# Side-chain replacements in a minibinder against a tail fiber assembly protein

The target was a tail fiber assembly protein, or possibly one domain of it, from a termite gut metagenome.

Target sequence: MKRVQGTEGFAPIECINPQTNKWAARWAEESNEGKTDEDGKPLSGVSYMEETFDHEPTWNEVSERVTEARKEQYQLRSDGLYISVQKYRARDQAEKADNAEAEWLEELQAIELEYPKP

Starting binder, 65 residues in three helices: SRRRRRREARRLLRELFRAVRREGSQSAANTAIRSHRLIRNGKRYDEAERLLREALRPAAERAAQ

Backbone model:
Amino acid sequence: MKRVQGTEGFAPIECINPQTNKWAARWAEESNEGKTDEDGKPLSGVSYMEETFDHEPTWNEVSERVTEARKEQYQLRSDGLYISVQKYRARDQAEKADNAEAEWLEELQAIELEYPKP
Amino acid sequence: SRRRRRREARRLLRELFRAVRREGSQSAANTAIRSHRLIRNGKRYDEAERLLREALRPAAERAAQ
């Protein structure tokens, strides 16, 4: 799943390919008002999170996909920092432990914002 | 110094995270995500600080400029 660009009034649940029964769920809309692209041109429309399914999804299924995506990100980005906190505290390296803990919490908060629940 | 700029940028980032939790602004959330990536991946602390300070300014204060 990822944040994509779209138009205002987008369909939250849409069949995007009836031949393959491919469906999209879209949530966490954000207006592009006041934003510009890399060339300085005004962006129009909106952005939103989008995930695809091989069936018409429920919002509970979308929420489960977000949970799974967050778990993958925790493993890649934050769990090693948590282990470092435990290691530094066990070795009485309080300053390094506190810094690792702050980094760990920052990664957790970033992940939860990057992967918002519907 | 570079270490001091990193600490200041991270302090502002944590403040913006707290504001996002209170107010639920998606725009502020995306600024926080961008700033986090600038700090973590690019070490562009001055750019991150600039974005964070703008995002944390009250609307009335911004209008007064």
């Amino acid at each position: 799943m990822k944040r994509v660009q779209g138009t205002e009034g987008f369909a939250p649940i849409e069949c995007i390919n009836p031949q393959t029964n491919k469906w999209a769920a879209r949530w966490a809309e954000e207006s592009n008002e006041g934003k510009t692209d890399e060339d300085g041109k005004p962006l129009s429309g909106v952005s939103y999170m989008e995930e695809t399914f091989d069936h018409e999804p429920t919002w509970n299924e979308v929420s489960e996909r977000v949970t799974e995506a967050r778990k993958e990100q925790y493993q890649l980005r934050s769990d090693g920092l948590y282990i470092s906190v435990q290691k530094y505290r066990a070795r009485d390296q309080a300053e390094k432990a506190d810094n690792a803990e702050a980094e760990w919490l920052e990664e957790l908060q970033a992940i939860e914002l990057e992967y918002p629940k519907p | 110094s570079r270490r001091r700029r990193r600490r200041e940028a991270r302090r502002l980032l944590r403040e913006l995270f707290r504001a996002v939790r209170r107010e639920g602004s998606q725009s502020a959330a995306n600024t926080a995500i961008r700033s986090h990536r600038l700090i973590r991946n690019g070490k562009r602390y001055d750019e991150a600080e600039r974005l964070l300070r703008e995002a944390l300014r009250p609307a009335a204060e911004r209008a007064a400029q």

The site was mainly helical. On the target, Glu103, Glu106, Glu107 and Glu114 formed an acidic surface around Gln109, Ala110 and Leu113, with a loop at Ala28–Glu30 nearby. All structures and binding changes described here were predicted by computation, not observed. Each variant was made from, and compared with, the best design so far, called the incumbent.

## Arg3→Glu and Ala59→Val

With Arg3→Glu and Ala59→Val, the binder was predicted to bind about as tightly as before. Neither position, in helix 1 and helix 3 respectively, held a steady target contact before or after. The starting design remained the incumbent.

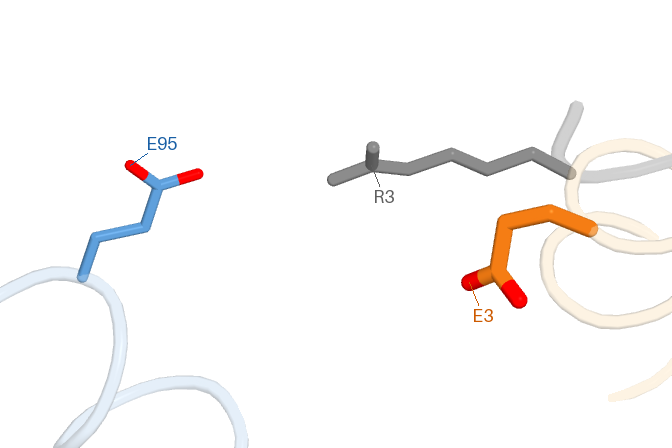
Arg3→Glu near target Glu95, with the old side chain gray, the new one orange and target residues blue. Here and below, any dashes link polar atoms that lie close in one sampled model; some don't hold up in repeat predictions, and the text doesn't count them.

## Arg14→Lys and Arg21→Ile

Arg14→Lys with Arg21→Ile, both in helix 1, underperformed badly in silico and was discarded. Arg14 had lain against target Glu106 and formed a salt bridge with it, while Arg21 had grazed target Gln109. Lysine preserved the charge, whereas isoleucine removed a long polar side chain. No reliable binding arrangement emerged to show which mattered.

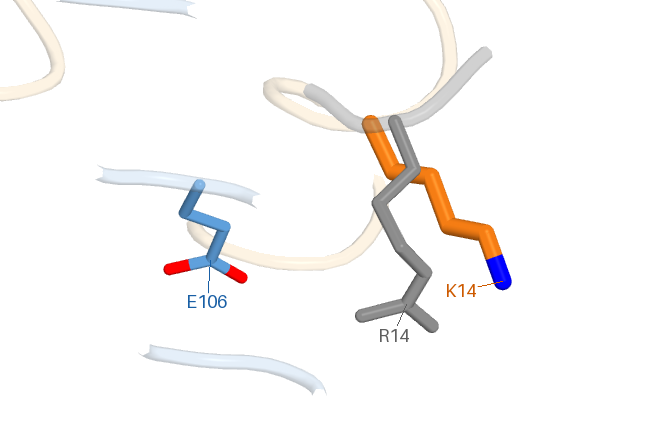
Arg14→Lys beside target Glu106.

## Arg10→Val and Arg40→His

The variant carrying Arg10→Val and Arg40→His was far inferior by the score and was dropped. In helix 1, Arg10 had hydrogen-bonded to target Asn99 and paired with Glu106; in helix 2, Arg40 had paired with target Glu107. Valine is uncharged and histidine mostly so, and losing both salt bridges plausibly explained the uncertain docking.

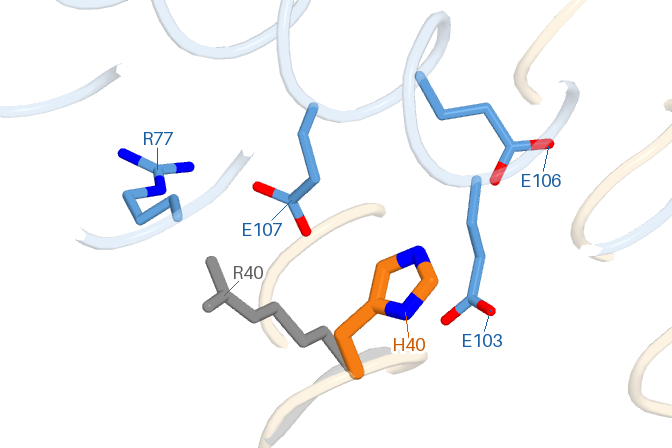
Arg40→His, laid onto the earlier pose, with target Arg77, Glu103, Glu106 and Glu107.

## Arg21→Leu and Ile33→Tyr

Arg21→Leu plus Ile33→Tyr was predicted to bind much more weakly and was rejected. Ile33, in helix 2, had rested against target Leu113 and Glu114, where tyrosine may have been too bulky. However, Arg21 had again become hydrophobic, and without a dependable model of the complex neither explanation could be excluded.

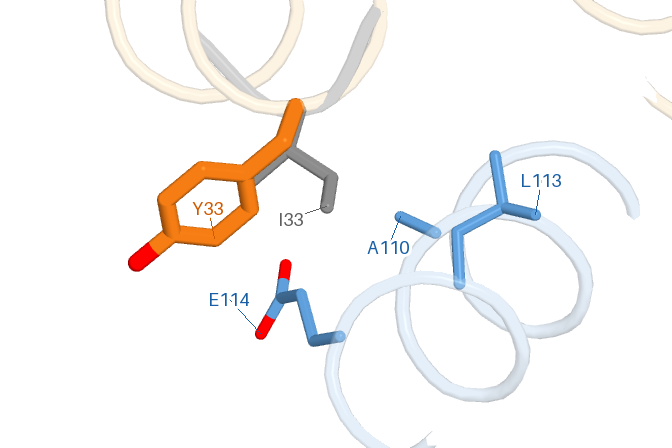
Ile33→Tyr, overlaid on the earlier pose, with target Ala110, Leu113 and Glu114.

## Arg6→Met and Ala29→Tyr

Combining Arg6→Met with Ala29→Tyr gave a far inferior score, so neither was kept. Methionine could not reproduce the salt bridge from Arg6, in helix 1, to target Glu103. Tyrosine probably crowded the spot where the small Ala29 of helix 2 had met target Leu113. The variant found no convincing position.

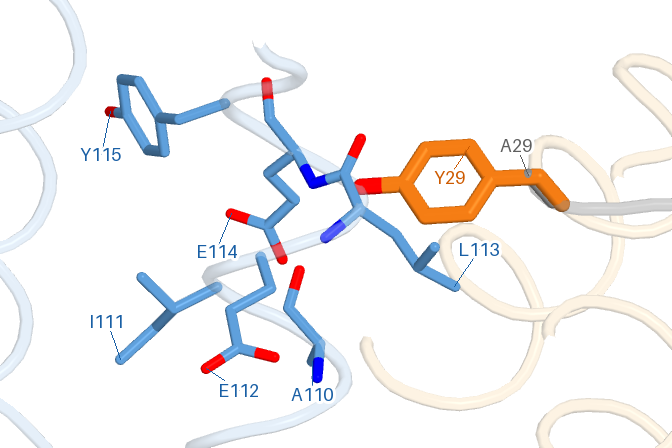
Ala29→Tyr, superimposed on the earlier pose, beside target residues Ala110 to Tyr115.

## Phe17→His and Ile33→Lys

Phe17→His together with Ile33→Lys greatly underperformed in silico, leaving the incumbent in place. Phe17, in helix 1, had covered target Glu106, Gln109, Ala110 and Leu113, sharing that leucine with binder Ile33. Making both side chains polar likely spoiled the hydrophobic center of the interface, though the new contacts could not be established.

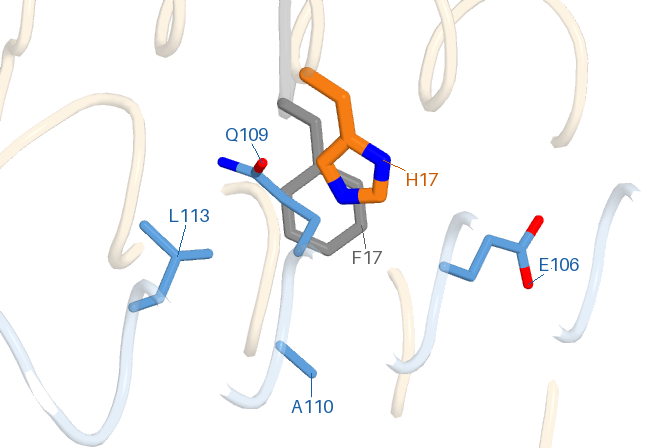
Phe17→His with target Glu106, Gln109, Ala110 and Leu113.

## Gln26→Lys and Arg37→His

Weaker binding was predicted for Gln26→Lys with Arg37→His, and this helix 2 variant was set aside. Gln26 had leaned on target Glu30, and Arg37 had formed a salt bridge with target Glu114. Any attraction between lysine and the acidic loop apparently failed to offset the losses, and the docking was uncertain.

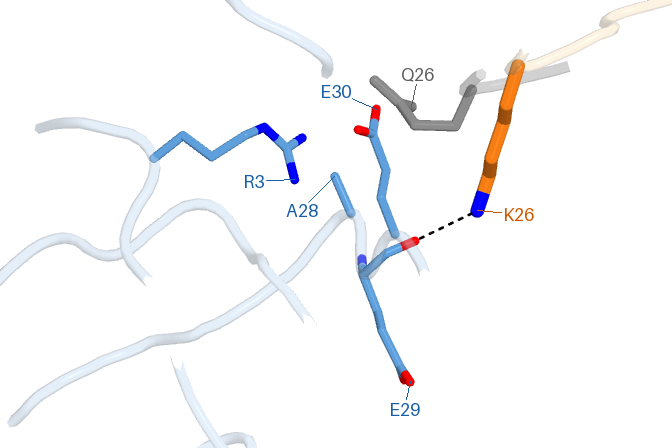
Gln26→Lys near target Arg3, Ala28, Glu29 and Glu30.

## Arg3→Glu and Asn30→Ser

Arg3→Glu paired with Asn30→Ser outperformed the starting design in silico and became the incumbent. Binder position 3 still had no steady partner. In helix 2, Asn30 had touched and hydrogen-bonded to target Glu30, whereas Ser30 only brushed target Lys35. Meanwhile, binder Gln26 gained a hydrogen bond to the backbone of target Glu29, so the smaller serine may have let the helix settle against the loop. The earlier neutral variant containing Arg3→Glu also pointed toward serine, without isolating it.

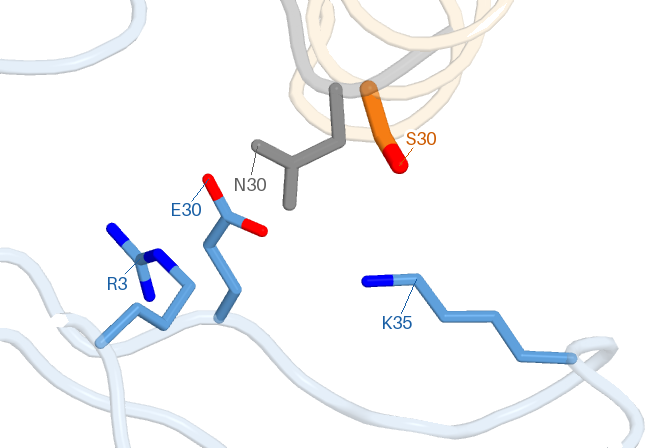
Asn30→Ser with target Arg3, Glu30 and Lys35.

## Gly42→Leu and Pro58→Ala

Gly42→Leu and Pro58→Ala yielded a variant predicted to bind more tightly, and both were carried forward. Neither position contacted the target steadily before or after. Leucine and alanine suit helices better than glycine and proline, so helices 2 and 3 may have become firmer. Binder Arg6 regained a salt bridge to target Glu103 that had lapsed. Binder Arg40 also paired with Glu103 and no longer sat close to the like charge of target Arg77.

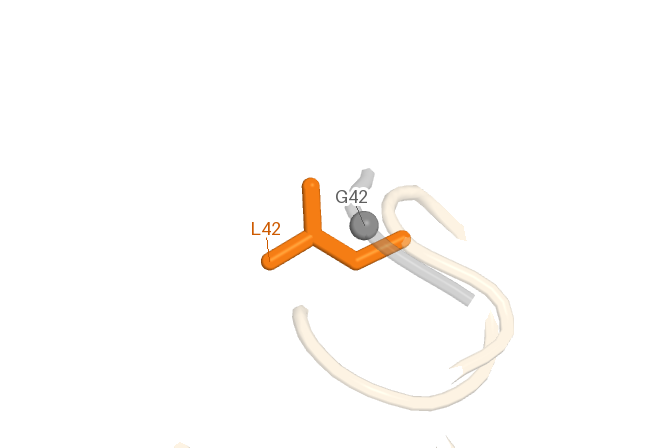
Gly42→Leu, with no target residue close enough to draw.

## Leu16→Met and Thr31→Val

The variant with Leu16→Met and Thr31→Val was superior by the score and took over as incumbent. These positions, in helices 1 and 2, had no steady target contacts in either form, and binder Arg37 lost its salt bridge to target Glu114. The contacts did not explain the gain.

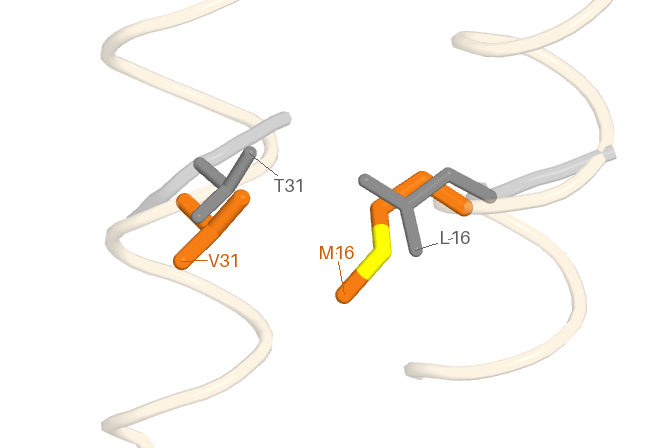
Leu16→Met and Thr31→Val, with no target residue near enough to show.

## Ala29→Glu and Ala32→Val

Ala29→Glu with Ala32→Val, both in helix 2, was predicted to bind far more weakly and was not retained. Ala29 had nestled against target Leu113, which Ala32 only skimmed. No trustworthy complex resulted. Both glutamate and the earlier tyrosine enlarged position 29, suggesting limited room there, although each came with a second replacement.

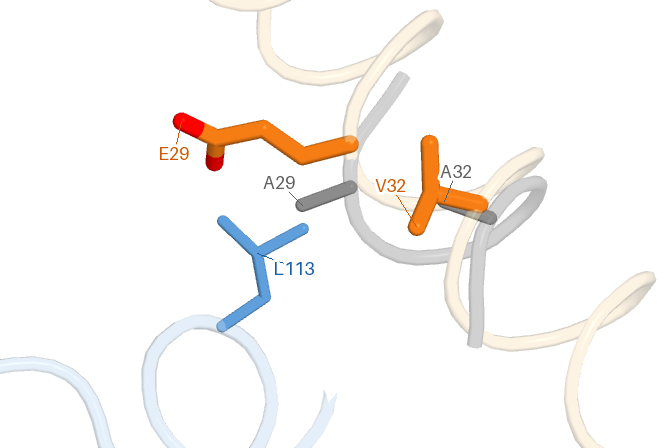
Ala29→Glu and Ala32→Val beside target Leu113.

## Arg14→Lys and Ser35→Ala

Arg14→Lys, this time with Ser35→Ala, outperformed the incumbent in silico and replaced it. Lys14 gave up the salt bridge to target Glu106 and found no steady partner. Binder Arg10 now lay against that glutamate, while binder Phe17 no longer did. Position 35 had no steady contact either way, but alanine may have stabilized helix 2. Since lysine was tolerated here, its earlier failure more likely reflected Arg21→Ile or the different background.

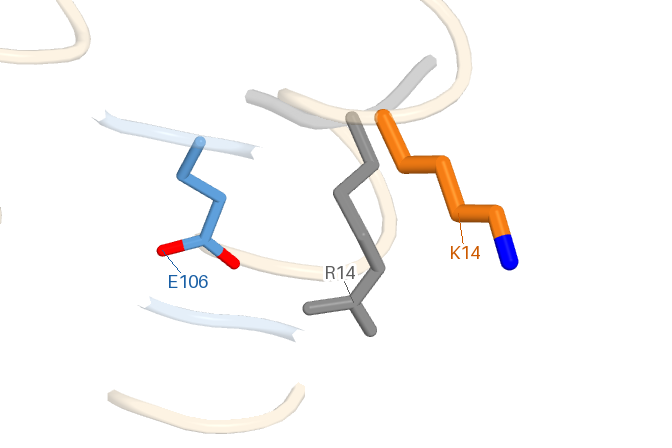
Arg14→Lys near target Glu106.

## Arg6→Asn and Ser27→Gln

Arg6→Asn plus Ser27→Gln scored as far inferior and was discarded. The binder docked differently: Asn6 hydrogen-bonded to target Glu95, in place of the arginine's salt bridge to Glu103. In helix 2, Gln27 lost the serine's faint contact with target Glu30. As with methionine, a neutral residue at position 6 may have removed an anchor.

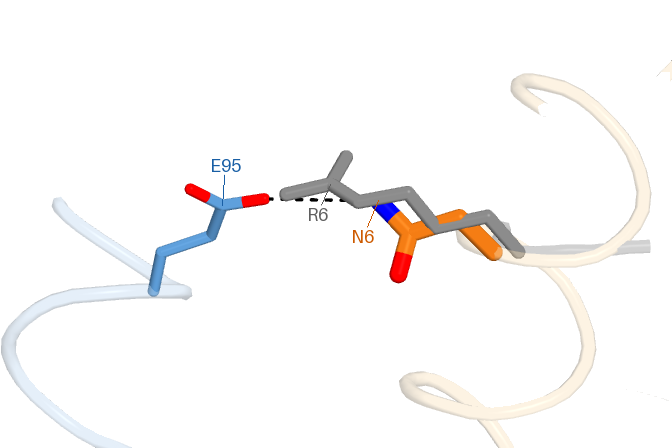
Arg6→Asn near target Glu95, with the old binder laid onto the new pose.

## Phe17→Tyr and His36→Gln

Much weaker binding was predicted for Phe17→Tyr with His36→Gln, so the incumbent stood. Tyrosine added a hydroxyl to the ring that had covered target Gln109, Ala110 and Leu113. Glutamine removed a helix 2 ring that had contacted target Glu106 and Ala110 and hydrogen-bonded to Glu107. Either could have disturbed a close fit; the variant could not be placed reliably.

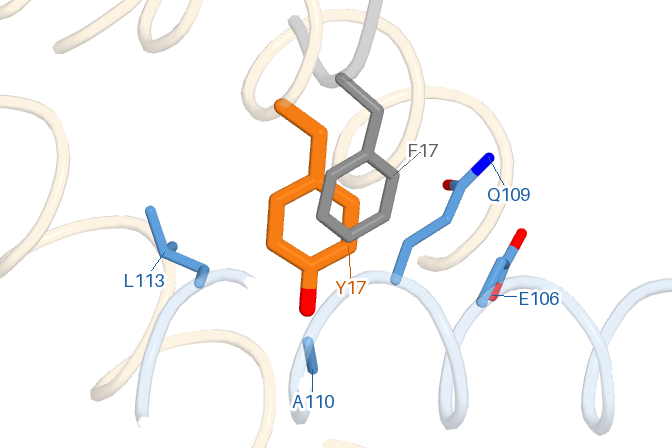
Phe17→Tyr among target Glu106, Gln109, Ala110 and Leu113.

## Ser30→Val and Arg40→Gln

The Ser30→Val, Arg40→Gln variant underperformed severely in silico and was dropped. Arg40 had bridged target Glu103 and Glu107, but in an altered binding arrangement Gln40 hydrogen-bonded to target Glu95. Binder position 30 went from grazing target Glu30 to grazing Gln109. Losing the double salt bridge was a plausible cause.

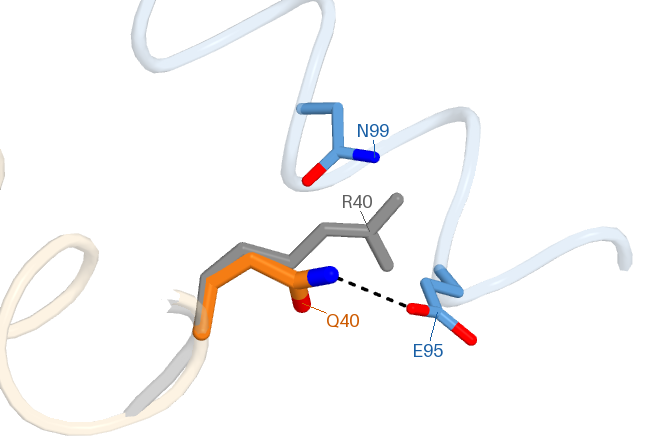
Arg40→Gln with target Glu95 and Asn99, the old binder overlaid on the new pose.

## Gln26→Trp and Ser27→Arg

Gln26→Trp with Ser27→Arg was far inferior by the score and was rejected. Gln26 had fitted along target Ala28, Glu29 and Glu30, with Ser27 just reaching the last of these. Two large side chains may have overfilled the space beside the loop, although the docking was too uncertain to tell.

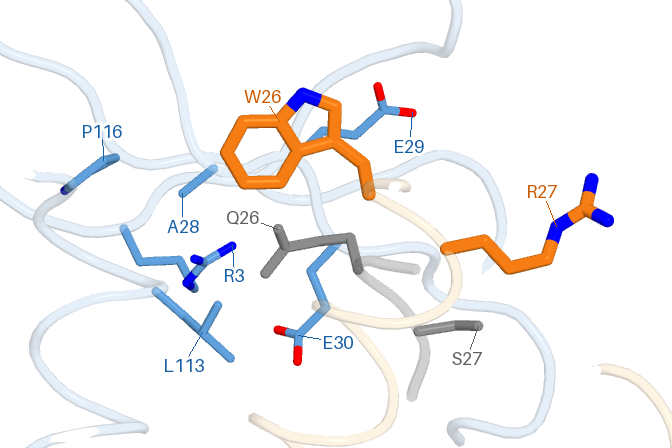
Gln26→Trp and Ser27→Arg near the target's Ala28–Glu30 loop, Arg3, Leu113 and Pro116.

## Gln26→Asn and Arg40→Ala

Gln26→Asn and Arg40→Ala together were predicted to bind much more weakly and were not kept. The binder shifted, with position 26 leaving the loop for a backbone hydrogen bond with target Gln109. Ala40 merely brushed target Asn99. Like histidine and glutamine, alanine could not supply the arginine's reach and charge, although the shortening at position 26 may also have contributed.

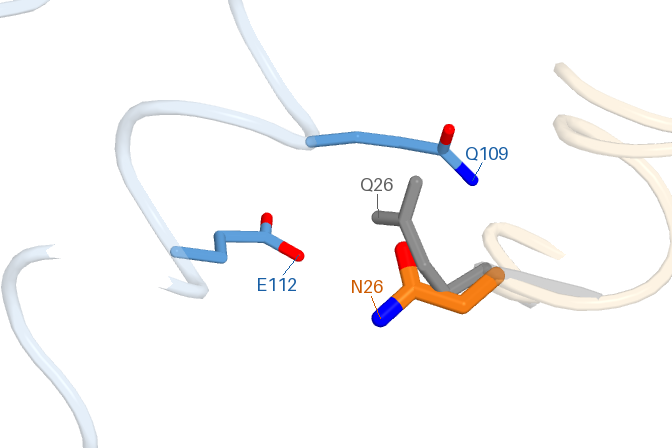
Gln26→Asn with target Gln109 and Glu112, the old binder superimposed on the new pose.

## What the predictions favored

The best design carried Arg3→Glu, Arg14→Lys, Leu16→Met, Asn30→Ser, Thr31→Val, Ser35→Ala, Gly42→Leu and Pro58→Ala. It was predicted to bind far more tightly than the start, with a confidently modelled interface.

Final sequence: SRERRRREARRLLKEMFRAVRREGSQSAASVAIRAHRLIRNLKRYDEAERLLREALRAAAERAAQ

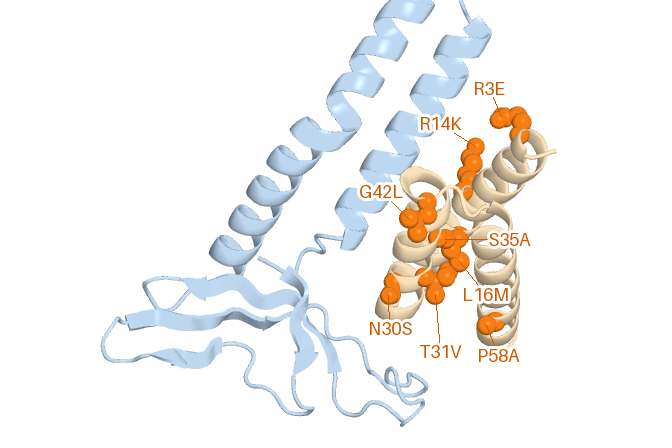
The final complex, with the target pale blue, the binder pale orange and side chains that differ from the start as orange spheres.

The predictions favored a hydrophobic center around target Leu113: aromatic Phe17, aliphatic Val20 and Ile33, and small Ala29 on the binder. Around it, long, positive binder side chains met the target's glutamates: Arg6 with Glu103, Arg10 with Glu106, Arg40 with Glu103 and Glu107, and Arg37, its bridge restored, with Glu114. Polar residues completed the fit, with binder Arg21 hydrogen-bonding to target Gln109, His36 hydrogen-bonding to target Glu107, and Gln26 lying along the target's loop.

Because replacements came in pairs, individual preferences remained inferences. The predictions favored small serine at binder position 30 and helix-friendly residues away from the interface. They argued against neutralizing Arg6, Arg10 or Arg40, making Arg21 hydrophobic, resizing Gln26, or adding bulk or polarity against target Leu113.